Q: The target is a bacterial Pleckstrin homology domain-containing protein from Mycobacteriales.

Target sequence: MQTRLRYERWFLPLSVPLGLGPRHSEVRVDDDNLRVRMGWGFAADIPLSSIKGAAPSNRPVTGWGVHGFGGDWLVNGSSRGIVELNIDPKARARVLGVPLPLKRLRISVVEPEALIHALTRP

Starting minibinder: SKEFFLSPEGKRLSREAARLMTKVFRKNRKSKKKMHQFVSAFADYLGNGLDIRKFLRDLKALL

A: Every structure and binding outcome discussed here is computed, not measured.

Q: Binder S14 grazes target P13, L14, P17 and L18, and binder Y45 grazes the same two leucines. Is predicted binding worse or better with S14->W and Y45->F?

A: Far worse, so the start remains the working design. No reliable binding arrangement emerges. Tryptophan may be too bulky for the serine's space, though the two replacements are not separated here.

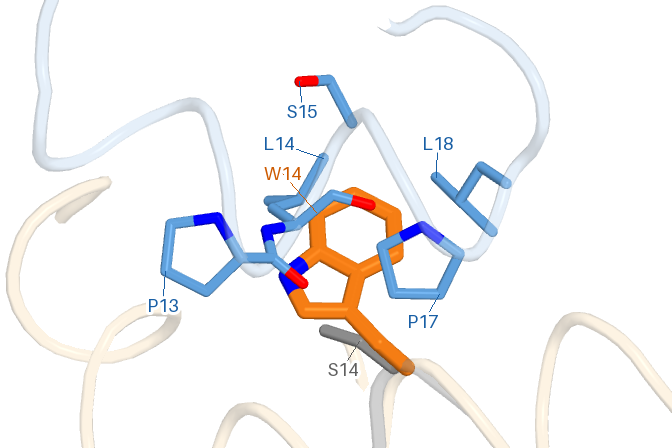
Binder S14->W near target P13, L14, P17 and L18, with the old side chain gray, the new one orange and target residues blue. In every panel, a dashed line is a polar contact in that particular model; the discussion ignores those that don't recur across predictions.

Q: In binder helix 3, V39 rests on target V95, L96 and V98. Binder L46 touches target W64, G65 and V66, with a backbone hydrogen bond to W64. Evaluate V39->F with L46->V: better binder, worse binder, or equivalent?

A: Equivalent, as predicted, and neither is kept. The binder sits differently: F39 meets target H67, G68 and W73, and V46 meets target W10 and L14. The new contacts may offset those lost.

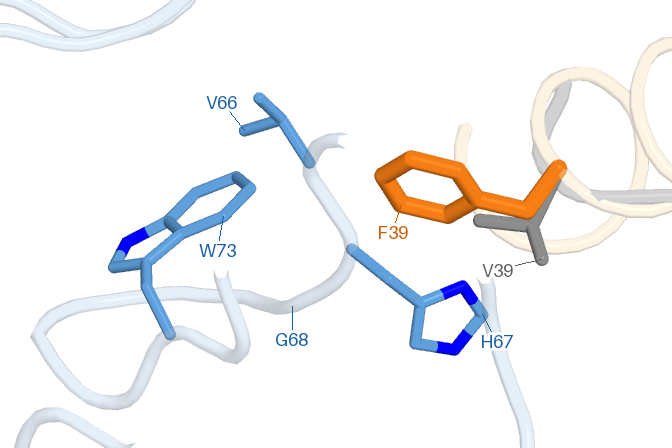
Binder V39->F near target V66, H67, G68 and W73, with the designs superimposed.

Q: Explain briefly how S14->M alone, at the binder's light contact with target P13, L14, P17 and L18, changes binding.

A: It erodes predicted binding and is dropped. The binder's placement becomes uncertain, suggesting that this spot on helix 2 has little room even for a flexible hydrophobic chain.

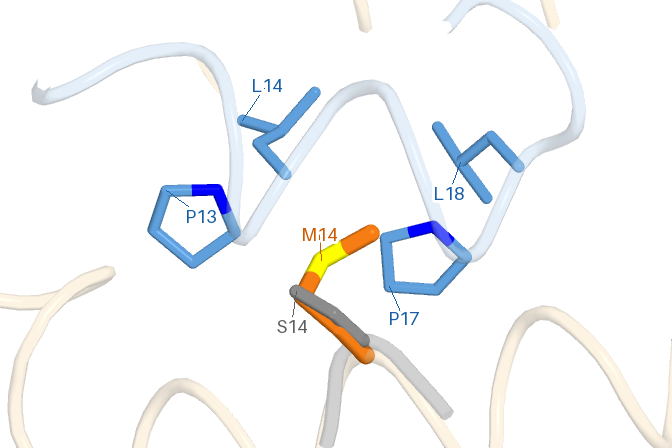
Binder S14->M beside target P13, L14, P17 and L18.

Q: Also in helix 2, binder R15 lies against target P17, and binder F25 against target W40. Is binding worse or better with R15->L and F25->Y?

A: Worse in the prediction, so the pair is set aside. Both new residues keep the same partners, and the contacts don't explain the decline.

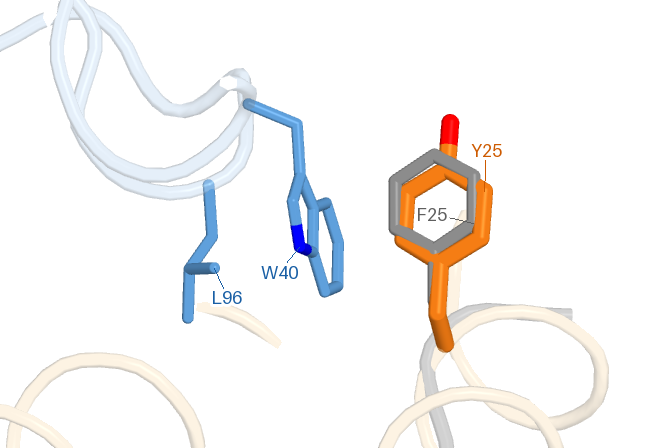
Binder F25->Y beside target W40 and L96.

Q: Binder L6, in helix 1, touches target W10 and P13, while binder G47, in helix 3, skims target T62, G63 and H67. Does L6->Y with G47->Q make a better, worse or equivalent binder?

A: A much worse binder is predicted, with no dependable placement. Both replacements add bulk, and either might crowd the interface.

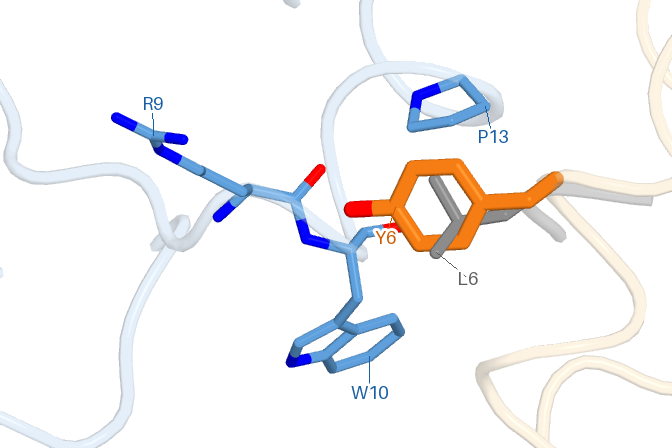
Binder L6->Y near target R9, W10 and P13.

Q: Binder K2 shares target W10 with binder L6, which also reaches target P13. How does K2->F with L6->Y change binding?

A: It sharply erodes modelled binding, leaving the contacts uncertain. L6->Y is common to this variant and the previous one, so tyrosine there is suspect, although neither variant isolates it.

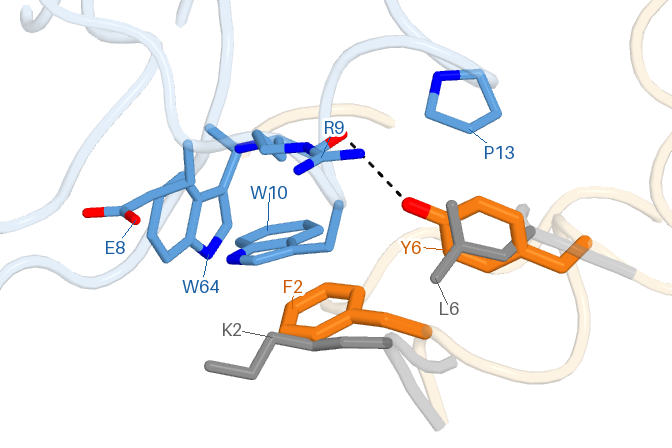
Binder K2->F and L6->Y near target E8, R9, W10, P13 and W64.

Q: Binder V39 contacts target V95, L96 and V98. A turn along, binder F42 nestles among target L20, G41, V66, V95 and L96. Is binding worse or better with V39->M and F42->I?

A: Far worse, by prediction, and no clear complex forms. Isoleucine may be unable to fill the hydrophobic hollow that the ring spans, but the methionine could also contribute.

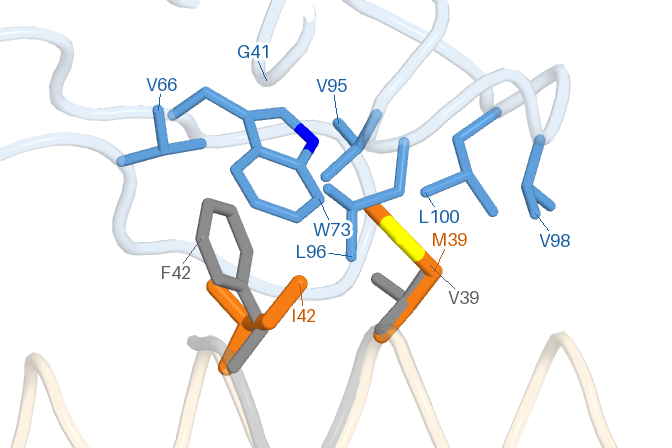
Binder V39->M and F42->I near target G41, V66, V95, L96 and V98, with the designs superimposed.

Q: Binder F5, in helix 1, leans on target W10 and L14, and binder K11, in helix 2, on target P13. Evaluate F5->I with K11->F: better, worse or equivalent?

A: A much worse predicted binder, without a trustworthy position on the target. Losing aromatic contact with target W10 is one possible cause, and crowding at target P13 another.

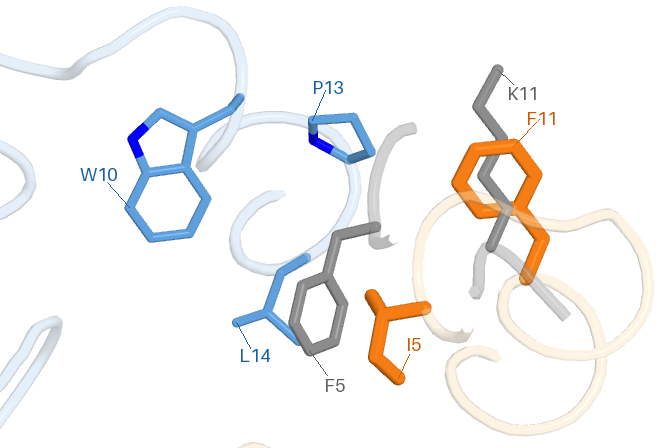
Binder F5->I and K11->F beside target W10, P13 and L14.

Q: Binder F38, in helix 3, bridges target W40 and L96. Explain briefly what F38->L does to binding.

A: It severely weakens computed binding, and the binder can no longer be placed reliably. Leucine is still hydrophobic, so the ring's reach and flat face probably matter. The working design is still the start.

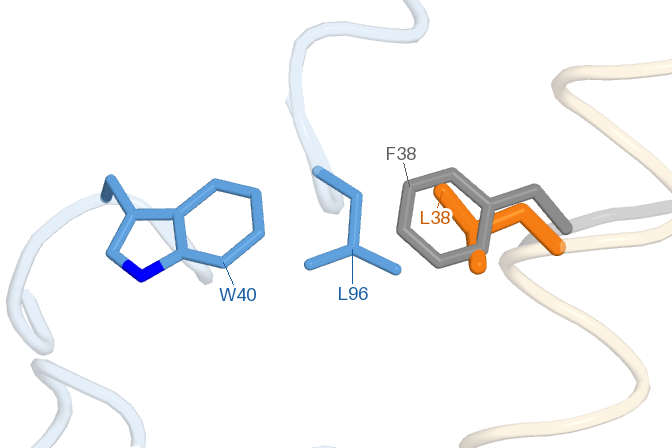
Binder F38->L beside target W40 and L96.

Q: In helix 2, binder A18 sits against target P17 and L18, while binder T22 makes no lasting contact. Is binding worse or better with A18->G and T22->R?

A: Far better in the prediction, and this becomes the working design. Binder R22 hydrogen-bonds to the backbone of target P17, while G18 only brushes target P17 and L18. Binder F42 gains target L18 and W40, and binder Y45 gains that leucine too. Binder R15 loses target P17, and binder M35 and H36 lose target V98. Arginine is a long hydrogen-bond donor suited to an exposed carbonyl, and glycine may ease the fit, but their shares are unknown.

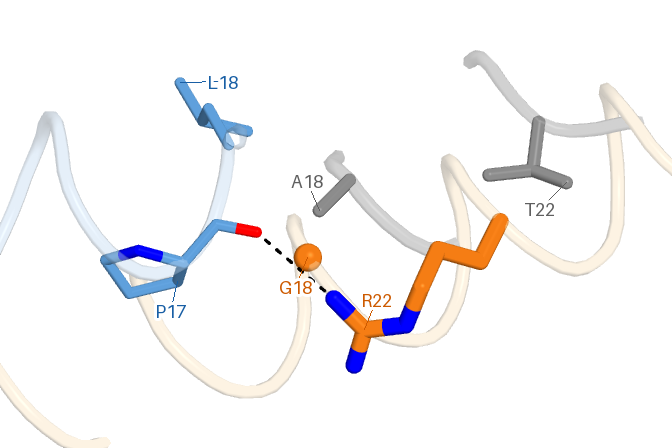
Binder A18->G and T22->R beside target P17 and L18.

Q: Binder G18 now lies lightly by target P17 and L18, and binder M21 touches that leucine. Does G18->I with M21->I give a better, worse or equivalent binder?

A: A far worse one is expected, with no settled placement, so both are dropped. A branched side chain at position 18 may push helix 2 away, though losing methionine's flexibility could matter too.

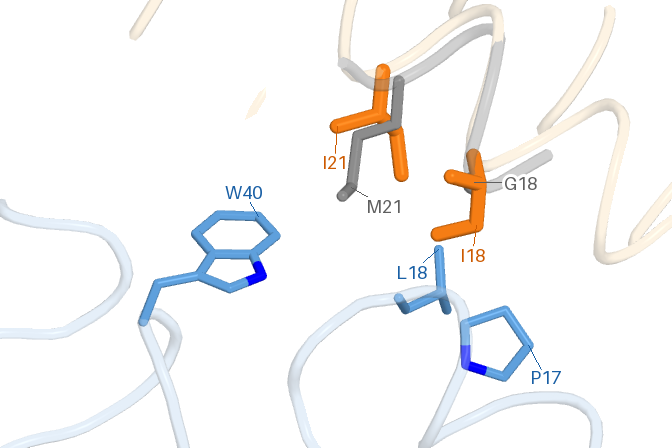
Binder G18->I and M21->I near target P17, L18 and W40.

Q: In the working design, binder F25 has no consistent target contact. How does F25->Y alone change binding?

A: It boosts predicted binding and is kept. Binder Y25 rests on target W40, plausibly a favorable aromatic pairing. Binder S14 gains target L14 and P17, and binder R15 regains that proline, while the recently added contacts of binder F42 and Y45 disappear. The earlier decline with F25->Y may therefore reflect R15->L or the different surrounding sequence.

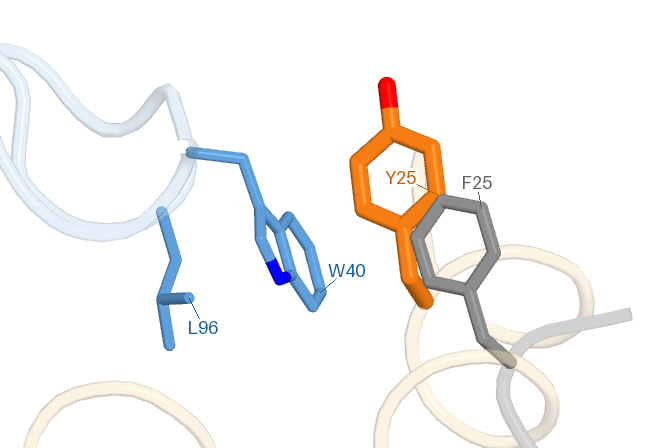
Binder F25->Y near target W40 and L96.

Q: In helix 3, the backbone of binder A43 hydrogen-bonds to target H67, and binder Y45 touches target L14. Is binding worse or better with A43->N and Y45->F?

A: Better, as modelled, and both join the working design. Binder N43 keeps the backbone bond, lies against target H67, and adds hydrogen bonds to that histidine and the backbone of target G68. Binder F45 stays on target L14, while binder F42 and L46 lose target G41 and G65, respectively. An amide plausibly suits this strand's polar groups, but the gain belongs to the pair.

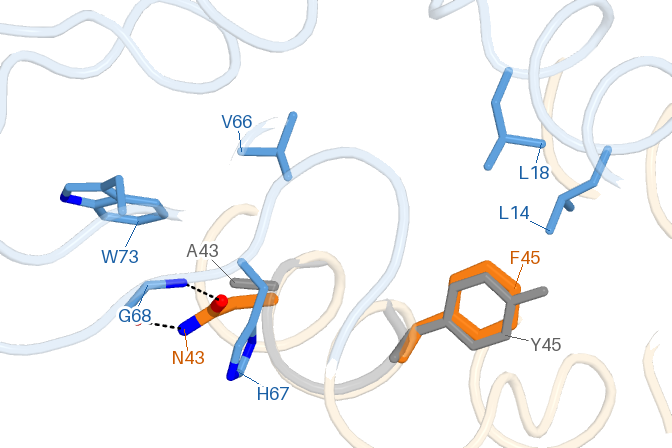
Binder A43->N and Y45->F near target L14, L18, H67 and G68.

Q: Binder K2 now touches target W10 and W64, and binder H36, in helix 3, touches target V98. Evaluate K2->P with H36->Y: better, worse or equivalent?

A: Equivalent by prediction, so neither is adopted. Binder P2 retains only target W10, binder Y36 stays on target V98, and binder F42 regains target G41. These small shifts may cancel.

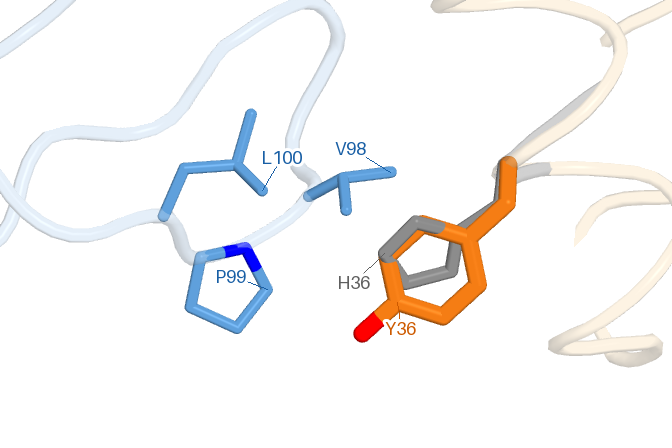
Binder H36->Y beside target V98, P99 and L100.

Q: Explain briefly how K2->R, where the binder's lysine lies against target W10 and W64, changes binding.

A: It leaves predicted binding about as is, and lysine stays. Arginine touches both tryptophans, probably because either long, positively charged chain can lie along an aromatic ring.

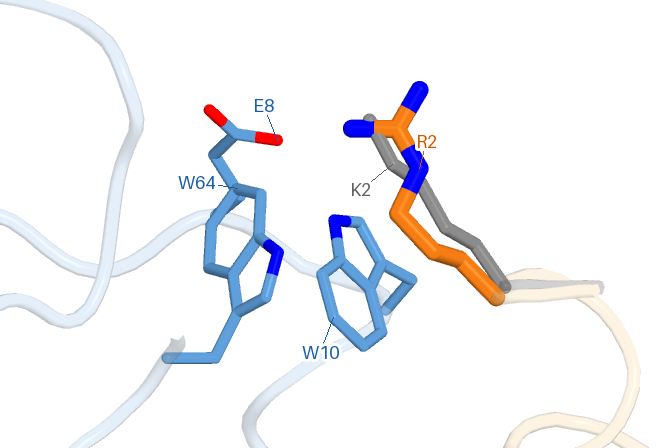
Binder K2->R near target E8, W10 and W64.

Q: Binder K11 contacts target P13, and binder F38 contacts target W40 and L96. Is binding worse or better with K11->V and F38->Y?

A: Neither; computed binding is essentially unchanged, and the working design stands. Binder V11 only grazes the proline, while Y38 keeps both partners. Set against the leucine variant, this suggests that position 38 needs a ring and tolerates a hydroxyl.

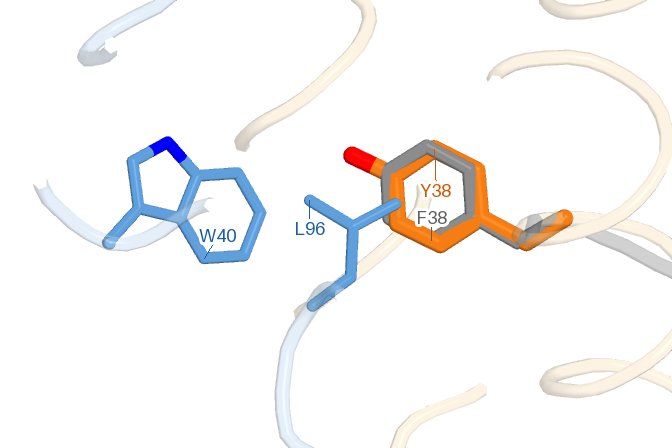
Binder F38->Y beside target W40 and L96.

Q: Binder S14 rests on target L14 and P17. Binder L46 touches target W64 and V66, with its backbone bond to W64. Is the binder better, worse or equivalent with S14->A and L46->M?

A: Equivalent in the prediction, and neither is carried forward. All those contacts persist, likely because alanine is still small and methionine still hydrophobic.

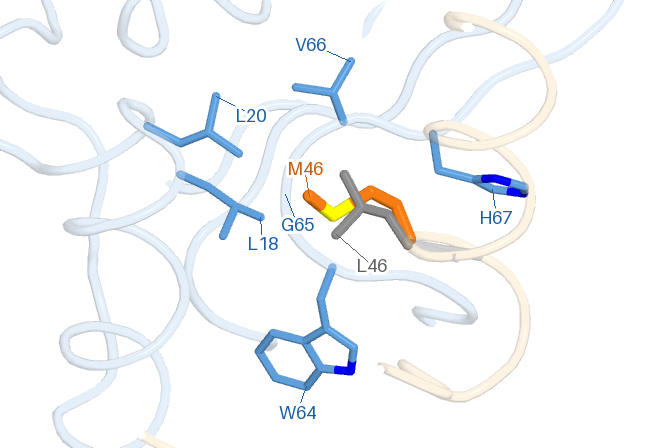
Binder L46->M near target L18, L20, W64, G65 and V66.

Q: Which design comes out best overall?

A: The working design carrying A18->G, T22->R, F25->Y, A43->N and Y45->F. It is predicted to bind far better than the start, with a confidently modelled interface.

Its sequence: SKEFFLSPEGKRLSREAGRLMRKVYRKNRKSKKKMHQFVSAFNDFLGNGLDIRKFLRDLKALL

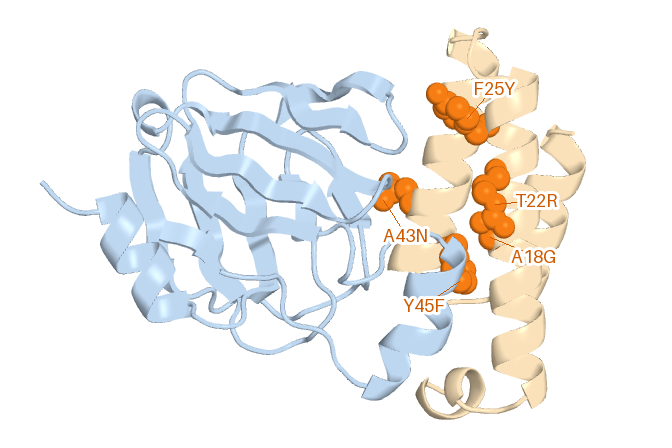
The whole final complex, with the target pale blue, the binder pale orange and side chains that differ from the start as orange spheres.

Q: What does this target want from a binder?

A: The predictions favor a broad hydrophobic face with a few well-placed hydrogen bonds. On binder helix 3, that means an aromatic ring at 38 for target W40 and L96, and probably phenylalanine at 42 for target L20, V66, V95 and L96. Leucine or methionine at 46 suits target W64 and V66. Asparagine at 43, bonding to target H67 and G68, is favored alongside phenylalanine at 45.

On helix 2, they favor small residues at 14 and 18, with arginine at 22 accompanying the glycine, although its bond to target P17 is not among the final contacts. Tyrosine at 25 suits target W40. On helix 1, binder F5 and L6 seem best left covering target W10, P13 and L14, while position 2 accepts some variety.

The predictions argue against bulk at binder position 14 and removing the ring at 38. Less certainly, because they appear only in pairs, they also disfavor tyrosine at 6, leucine at 15 and isoleucine at 5, 18, 21 or 42.